# Fitting a minibinder to the leucine-responsive regulatory protein

A leucine projects from one of the target's helices, with an aspartate just before it, a serine just after it and a strand running nearby. This greasy side chain between polar neighbours marks our site on the leucine-responsive regulatory protein from Alphaproteobacteria. Facing it is a helical minibinder of 70 residues.

Target sequence: MLDSTDTRLLSALQKDAHLTAHQLGEMLNLSPSQAGRRRQRLEAEGYITGYAARLDPLKLGLQVQGFIQVHLGTHGPEQSASFARMVDTRPEITSAWTMTGEADYLLHVYCDDLSALNRLLHQVILPHPAVARVHSQIVMDQLKRDAPLPT

Starting binder: SGLNKIVEDIRKEAERKGLDDLQIALKYLEEFRKYSTEEAKEIRRRLKRMPPTTFIRLGIIAVEEVLTKR

Computed backbone of the complex, before any changes:
Amino acid sequence: MLDSTDTRLLSALQKDAHLTAHQLGEMLNLSPSQAGRRRQRLEAEGYITGYAARLDPLKLGLQVQGFIQVHLGTHGPEQSASFARMVDTRPEITSAWTMTGEADYLLHVYCDDLSALNRLLHQVILPHPAVARVHSQIVMDQLKRDAPLPT
Amino acid sequence: SGLNKIVEDIRKEAERKGLDDLQIALKYLEEFRKYSTEEAKEIRRRLKRMPPTTFIRLGIIAVEEVLTKR
């Protein structure tokens, strides 16, 4: 169970994962060893699932960000598993969800350009036997990104 | 005036067929590839002066791709 010091530690690390045990200790009124043990426990218990750099897609040449709603025509366990495996193979697809409502999947994608997005749709997604149709949306502005989870 | 006709023709087709964002952007891309680099630069300037609706911004995305790929 999280205490208030744990939630403050998680809040701080979501903002700056480079914080040292000494810095965390100063922020939380703990010794460096106490802060380090709390961080390690939170990692071991799965509250902290990992650390990763955040990158600017535009600086990487990923000019198009989009969402693809996918409707499966045949929806049995084998076809769903096959589609999910295909999604896992594509680096352009950075997130995927099964959805309530009309679409079966929602895919979040980054592509170099419109032509690349079109190739992903027509050479990869639509040819999959399970896929009946797709509906794509292109992100114009991302107004908020990567905000910390409330703790 | 030629650009305004392209925009309106694509708008009418998009409404008639229920085109999504990618399909609209690809229609723009197909049209804008027919123009010289200097004409495409002028198209970009003109689109950026138009009201920045979703429909116009898809055109801007398309003309940027034309200019980047030259």

Every structure and effect on binding here is a computed estimate, presumably reasonable but not measured.

That leucine is the target's Leu114, and the nearby strand runs from Val134 to Ile138. The binder approaches both with helices 2 and 4. Each mutation is made in the best binder so far, which we call the reference.

## 1. Ala25Glu

Ala25, on binder helix 2, rests against the target's Leu114. How does the Ala25Glu mutant compare with the reference in predicted affinity?

It falls short, and no reliable bound arrangement emerges. A likely reason is that glutamate brings both bulk and charge against a hydrocarbon surface.

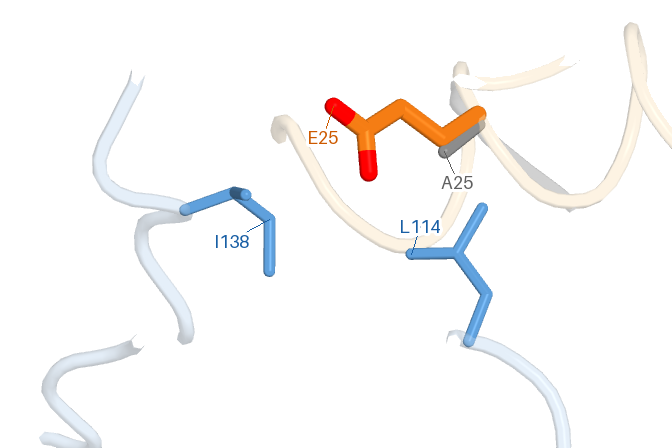
Ala25Glu, with the old side chain in gray, the new one in orange and the target's Leu114 and Ile138 in blue. In every panel, a dashed line is a polar contact in that particular model; the text goes by what most predictions agree on, which may be fewer bonds.

## 2. Ala62Met

Ala62, on binder helix 4, only grazes the target's Leu114. Where does Ala62Met stand relative to the reference?

Behind it, in the prediction, with the binder's placement uncertain. Methionine suits a leucine chemically, so the trouble may be a lack of room.

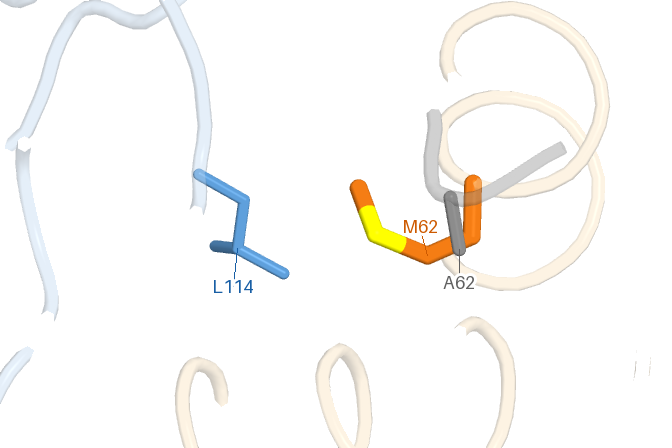
Ala62Met beside the target's Leu114.

## 3. Leu58Ile

The binder's Leu58, also on helix 4, lies against Ile138 of the target strand. Where does Leu58Ile land?

It is predicted to be on par, so we keep leucine. Isoleucine makes no consistent target contact, and the contacts alone do not explain why that costs so little.

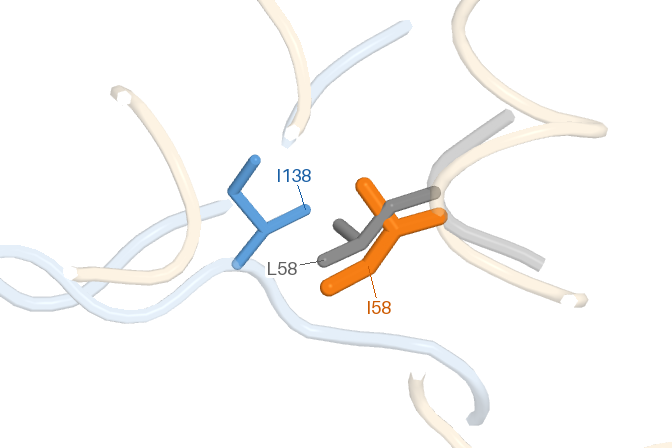
Leu58Ile with the target's Ile138.

## 4. Ala62Lys

Return to the binder's Ala62, at the fringe of the target's Leu114. Is Ala62Lys predicted to bind more strongly?

No, it appears to bind more weakly, and the complex cannot be modelled with confidence. Charge may contribute, but neutral methionine also loses here, which points toward size.

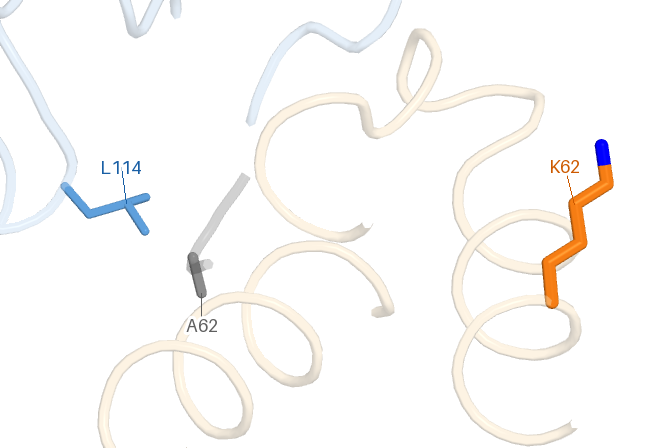
Ala62Lys, superimposed on the reference's pose, with the target's Leu114.

## 5. Leu22Tyr

Leu22, early in binder helix 2, nestles against the target's helical Leu117 and Leu121. Would Leu22Tyr hurt binding?

Yes, it is predicted to hurt, leaving no dependable docking position. Tyrosine's rigid ring and polar hydroxyl probably fit this patch less well than a compact aliphatic side chain.

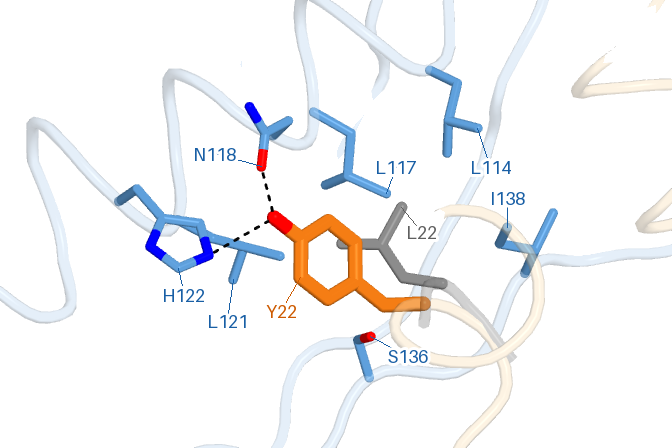
Leu22Tyr among target residues including Leu117, Asn118, Leu121 and Ile138.

## 6. Glu65Arg

Glu65, on binder helix 4, touches the target's Asp113 and Leu114 and hydrogen-bonds to Ser115 and the Leu114 backbone. Its negative charge sits close to that of Asp113. How does Glu65Arg compare with the reference?

Its predicted binding falls short, with no trustworthy pose. Backbone NH groups at the start of a helix welcome a hydrogen-bond acceptor such as glutamate. Arginine cannot fill that role, and this loss plausibly outweighs any relief from charge repulsion.

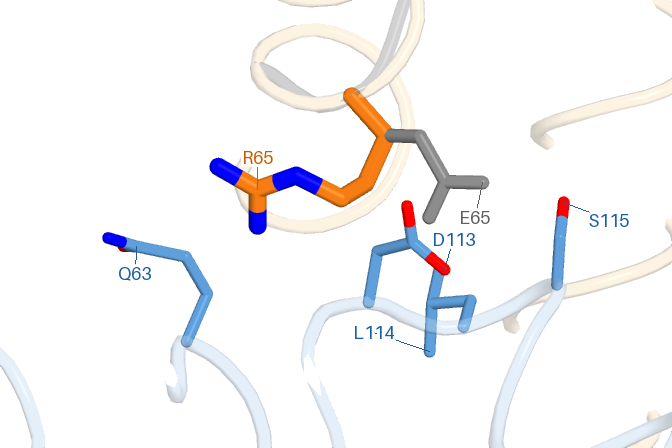
Glu65Arg, superimposed on the reference's pose, with the target's Gln63, Asp113, Leu114 and Ser115.

## 7. Ile61Met

Ile61, on binder helix 4, leans on the target's Leu114. Where does Ile61Met stand in predicted binding?

Far ahead, and it becomes the reference. Met61 touches both Leu114 and Ile138, suggesting that its flexible, unbranched chain fills the space between the target's helix and strand. Elsewhere, binder Arg57 gains a hydrogen bond to the backbone of target Met140, while binder Asp20 loses one to the side chain of target Ser136.

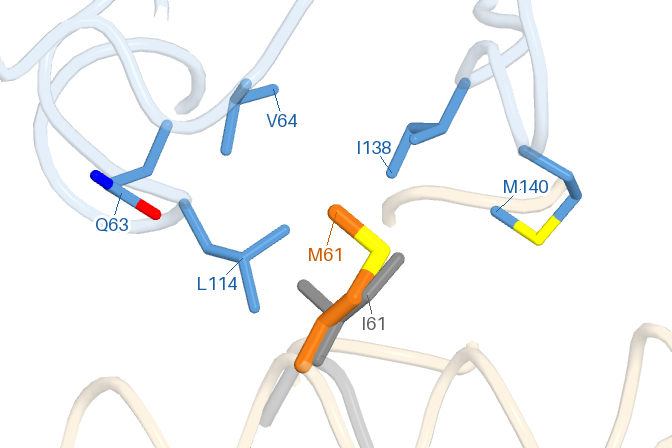
Ile61Met with the target's Gln63, Val64, Leu114, Ile138 and Met140.

## 8. Ala62Val

Next door to the new methionine, binder Ala62 still just brushes the target's Leu114. Where does the modest enlargement Ala62Val land?

Far below the reference in the prediction, without a convincing bound structure. Valine branches close to the backbone and favors helices less than alanine does. Together with the methionine and lysine results, this suggests a position with little space to spare.

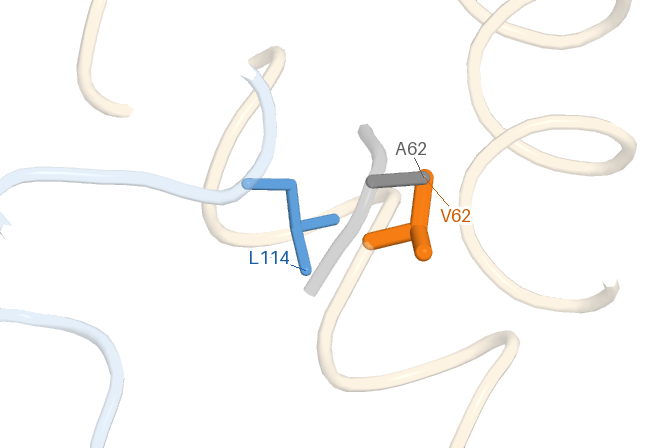
Ala62Val next to the target's Leu114.

## 9. Leu22Lys

The binder's Leu22 now contacts the target's Ile138 as well as Leu117 and Leu121. Is Leu22Lys predicted to bind more strongly?

No, it appears to bind far more weakly, and its placement is unresolved. Lysine would probably bury a charge among hydrophobic groups. Recall that tyrosine also loses here, so both shape and polarity seem to matter.

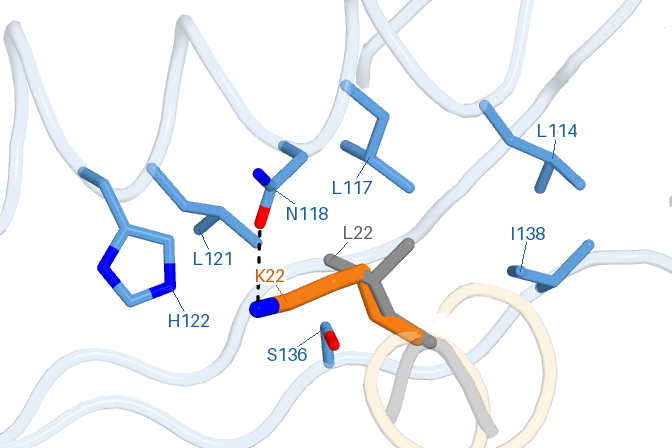
Leu22Lys among target residues including Leu117, Leu121 and Ile138.

## 10. Thr68Arg

Thr68, near the end of binder helix 4, has no lasting contact with the target. Would Thr68Arg hurt binding?

No, it is actually expected to help, and we carry it forward alongside Met61. Arg68 lies against the target's Gln63. Its length presumably extends the interface to a residue that threonine cannot reach.

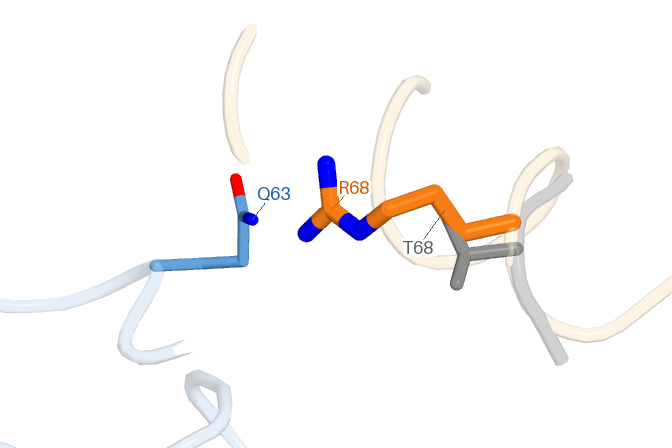
Thr68Arg with the target's Gln63.

## 11. Lys41Tyr

Lys41 sits on binder helix 3 and does not engage the target. How does Lys41Tyr compare in predicted affinity?

It matches the reference closely and is not kept. Tyrosine finds no partner either, probably because this position is too far from the site.

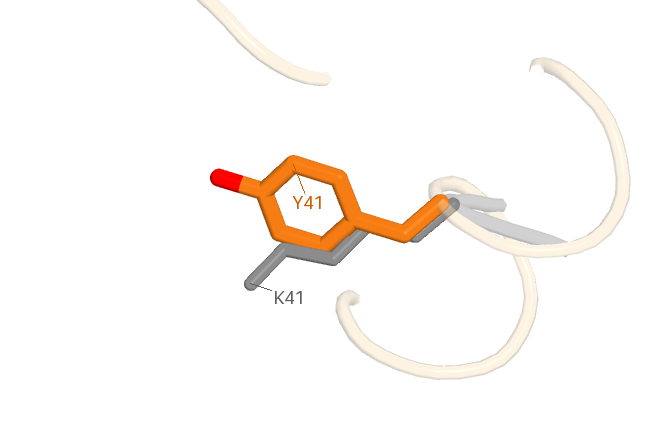
Lys41Tyr, with no target residue close enough to draw.

## 12. Asp20Met

Asp20, in the binder loop before helix 2, touches the target's His135 and Ser136 and hydrogen-bonds to the Ser136 backbone. Where does Asp20Met stand?

Behind the reference, as modelled. Met20 retains only the His135 contact. Its binder neighbour Asp21 also lets go of target Gln137 and Ile138, including a hydrogen bond to the Ile138 backbone. Asp20 therefore seems to hold this whole stretch against the strand.

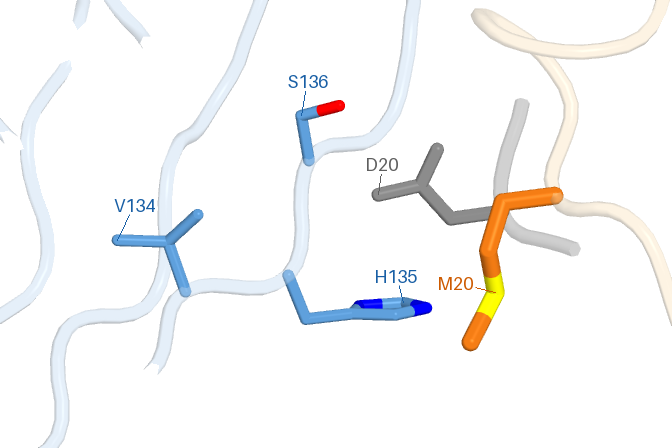
Asp20Met beside the target's Val134, His135 and Ser136.

## 13. Arg57Leu

Arg57, on binder helix 4, rests on the target's Met140, hydrogen-bonds to its backbone and forms a salt bridge with Asp141. Where does Arg57Leu land?

Below the reference in computed binding. Leucine still touches Met140 but can make neither polar interaction, which likely accounts for the drop.

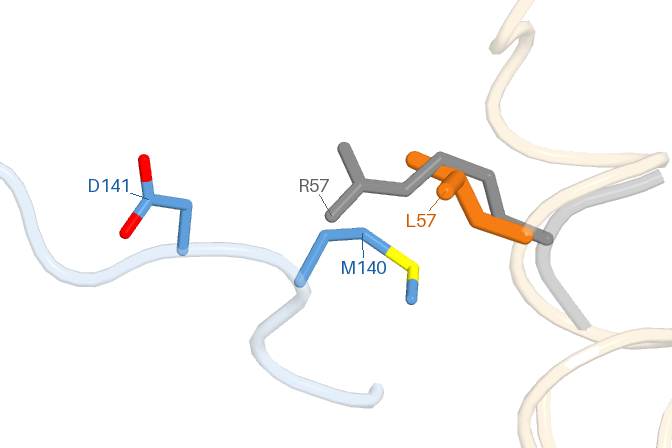
Arg57Leu with the target's Met140 and Asp141.

## 14. Arg44Leu

Now make the same exchange at Arg44, on binder helix 3, which has no regular target partner. Is Arg44Leu predicted to bind more strongly?

No, it appears comparable, and the reference stays. Leucine also remains clear of the target. Unlike Arg57, this arginine apparently has no interface role to lose.

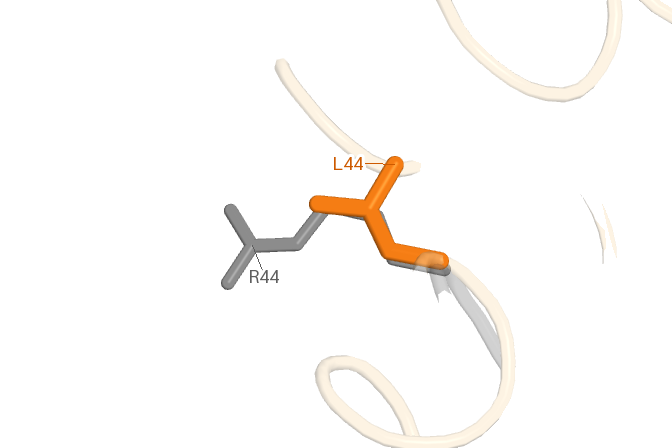
Arg44Leu, with no target residue near enough to show.

## 15. Leu26Met

In the current reference, Leu26 on binder helix 2 sits against the target's Asn118. Would Leu26Met hurt binding?

No, the prediction is that it helps, and this mutant becomes the reference. Met26 keeps Asn118 and also reaches the target's Leu114, a contact that leucine makes in the starting design. The longer, more flexible chain may adapt better to the interface as it now sits.

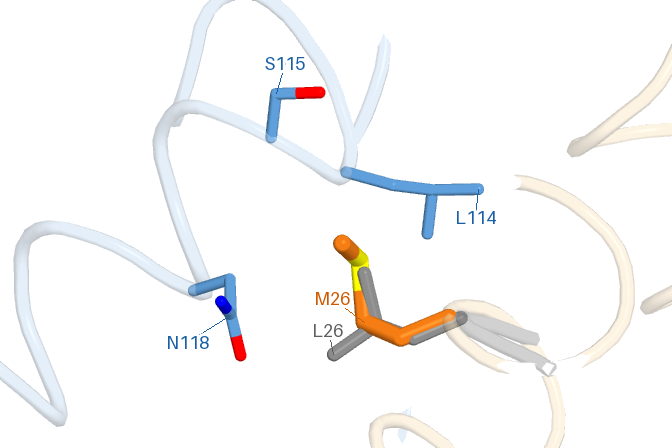
Leu26Met with the target's Leu114, Ser115 and Asn118.

## 16. Met61Trp

The binder's Met61 spans the target's Leu114 and Ile138. How does Met61Trp, with its larger hydrophobic surface, compare with the reference?

It is predicted to fall far short. Tryptophan contacts the target's Gln63, Val64 and Met140 instead. Meanwhile, binder Thr54 loses its contact with Met140, and binder Arg57 its hydrogen bond to that residue's backbone. The ring seems too bulky for methionine's place and probably displaces its neighbours.

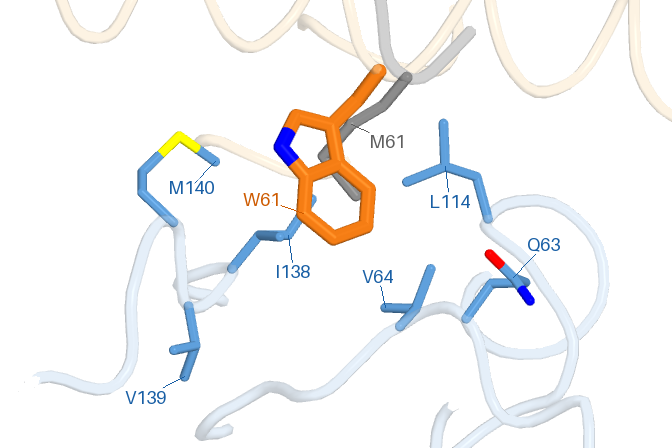
Met61Trp among target residues including Gln63, Val64, Leu114, Ile138 and Met140.

## 17. Ala25Arg

The binder's Ala25 still sets its methyl group against the target's Leu114. Where does Ala25Arg stand?

Far behind the reference in predicted binding, with no well-defined pose. Glutamate and arginine both lose here despite opposite charges, suggesting that this close hydrophobic contact accommodates large, charged side chains poorly.

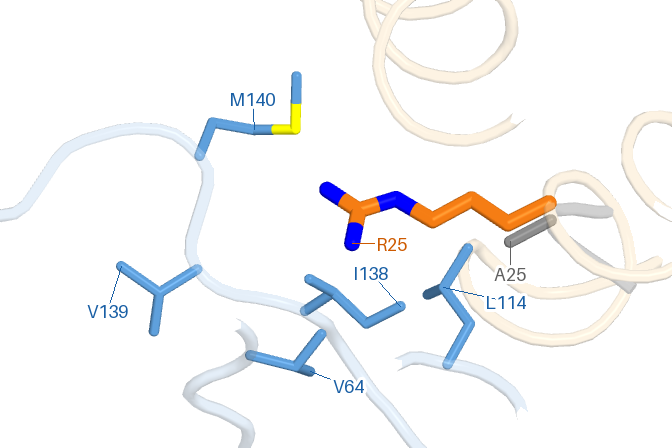
Ala25Arg with target residues including Val64, Leu114, Ile138 and Met140.

## 18. Arg16Glu

Arg16, on binder helix 1, makes no sustained contact with the target. Where does the charge reversal Arg16Glu land?

On par in the prediction, so arginine stays. Glutamate picks up no target contact, and charge this far from the site seems to matter little.

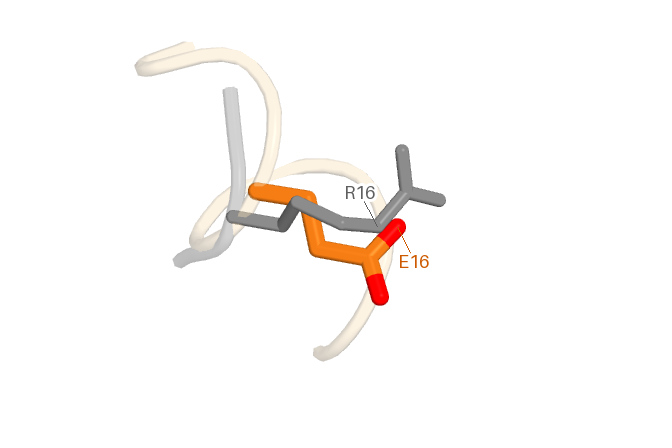
Arg16Glu, with no target residue within drawing range.

## 19. Leu58Ala

Consider again the binder's Leu58, resting on the target's Ile138. Is Leu58Ala predicted to bind more strongly?

No, it appears to bind more weakly, and alanine does not maintain the contact. Yet isoleucine loses that contact too, with no clear penalty in an earlier reference, so the contact cannot be the whole explanation. Perhaps hydrophobic bulk here also supports the binder's own packing.

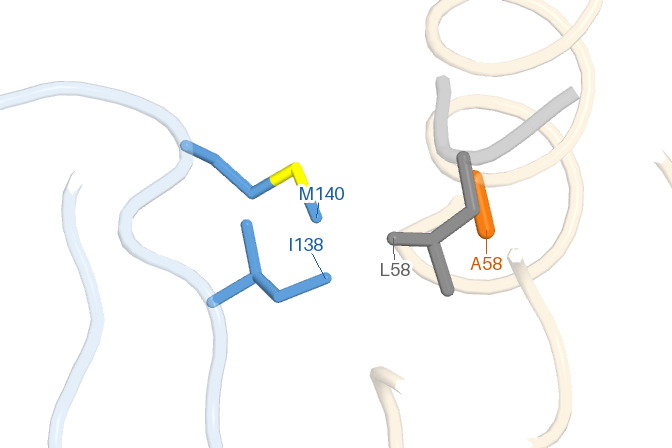
Leu58Ala with the target's Ile138 and Met140.

## What this target asks of a binder

The best design overall is Leu26Met+Ile61Met+Thr68Arg, which is predicted to bind far better than the start and has a confidently modelled interface.

Final binder: SGLNKIVEDIRKEAERKGLDDLQIAMKYLEEFRKYSTEEAKEIRRRLKRMPPTTFIRLGIMAVEEVLRKR

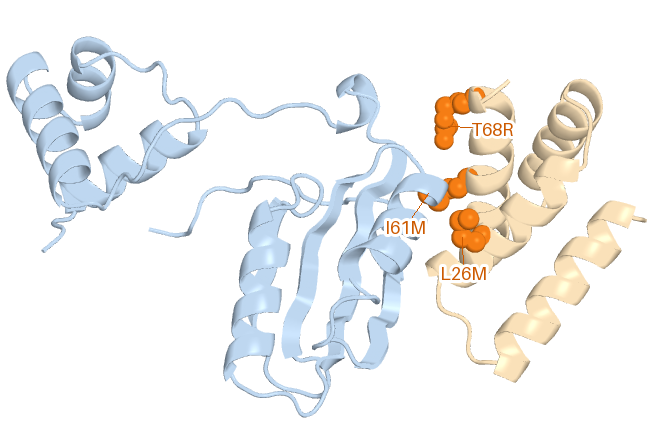
The whole final complex, with the target in pale blue, the binder in pale orange and the side chains that differ from the start as orange spheres.

The predictions favor a closely fitted hydrophobic centre around the target's Leu114 and Ile138. Methionine at binder position 61 spans them and brings the largest predicted gain, while methionine at 26 links target Leu114 and Asn118. Leucine at 22 covers target Leu117 and Leu121, and position 58 accepts leucine or isoleucine. Positions 25 and 62 fare best as alanine among the residues tried.

Around that centre, the predictions favor polar side chains with specific partners. The binder's Asp20 and Asp21 hold the target strand through its backbone, and Glu65 caps the target helix at Leu114 and Ser115. Arginine at 57 engages target Met140 and Asp141, and arginine at 68 reaches target Gln63. Binder Arg33 and Lys69 pair with target Ser115 and Asp113 respectively, though no mutant tests them. The mutations tried at 16, 41 and 44, away from the interface, make little predicted difference.

On the binder, the predictions argue against enlarging 25 or 62, putting tyrosine or lysine at 22, placing tryptophan at 61, shrinking 58 to alanine, or giving up the hydrogen-bonding side chains of Asp20, Arg57 and Glu65.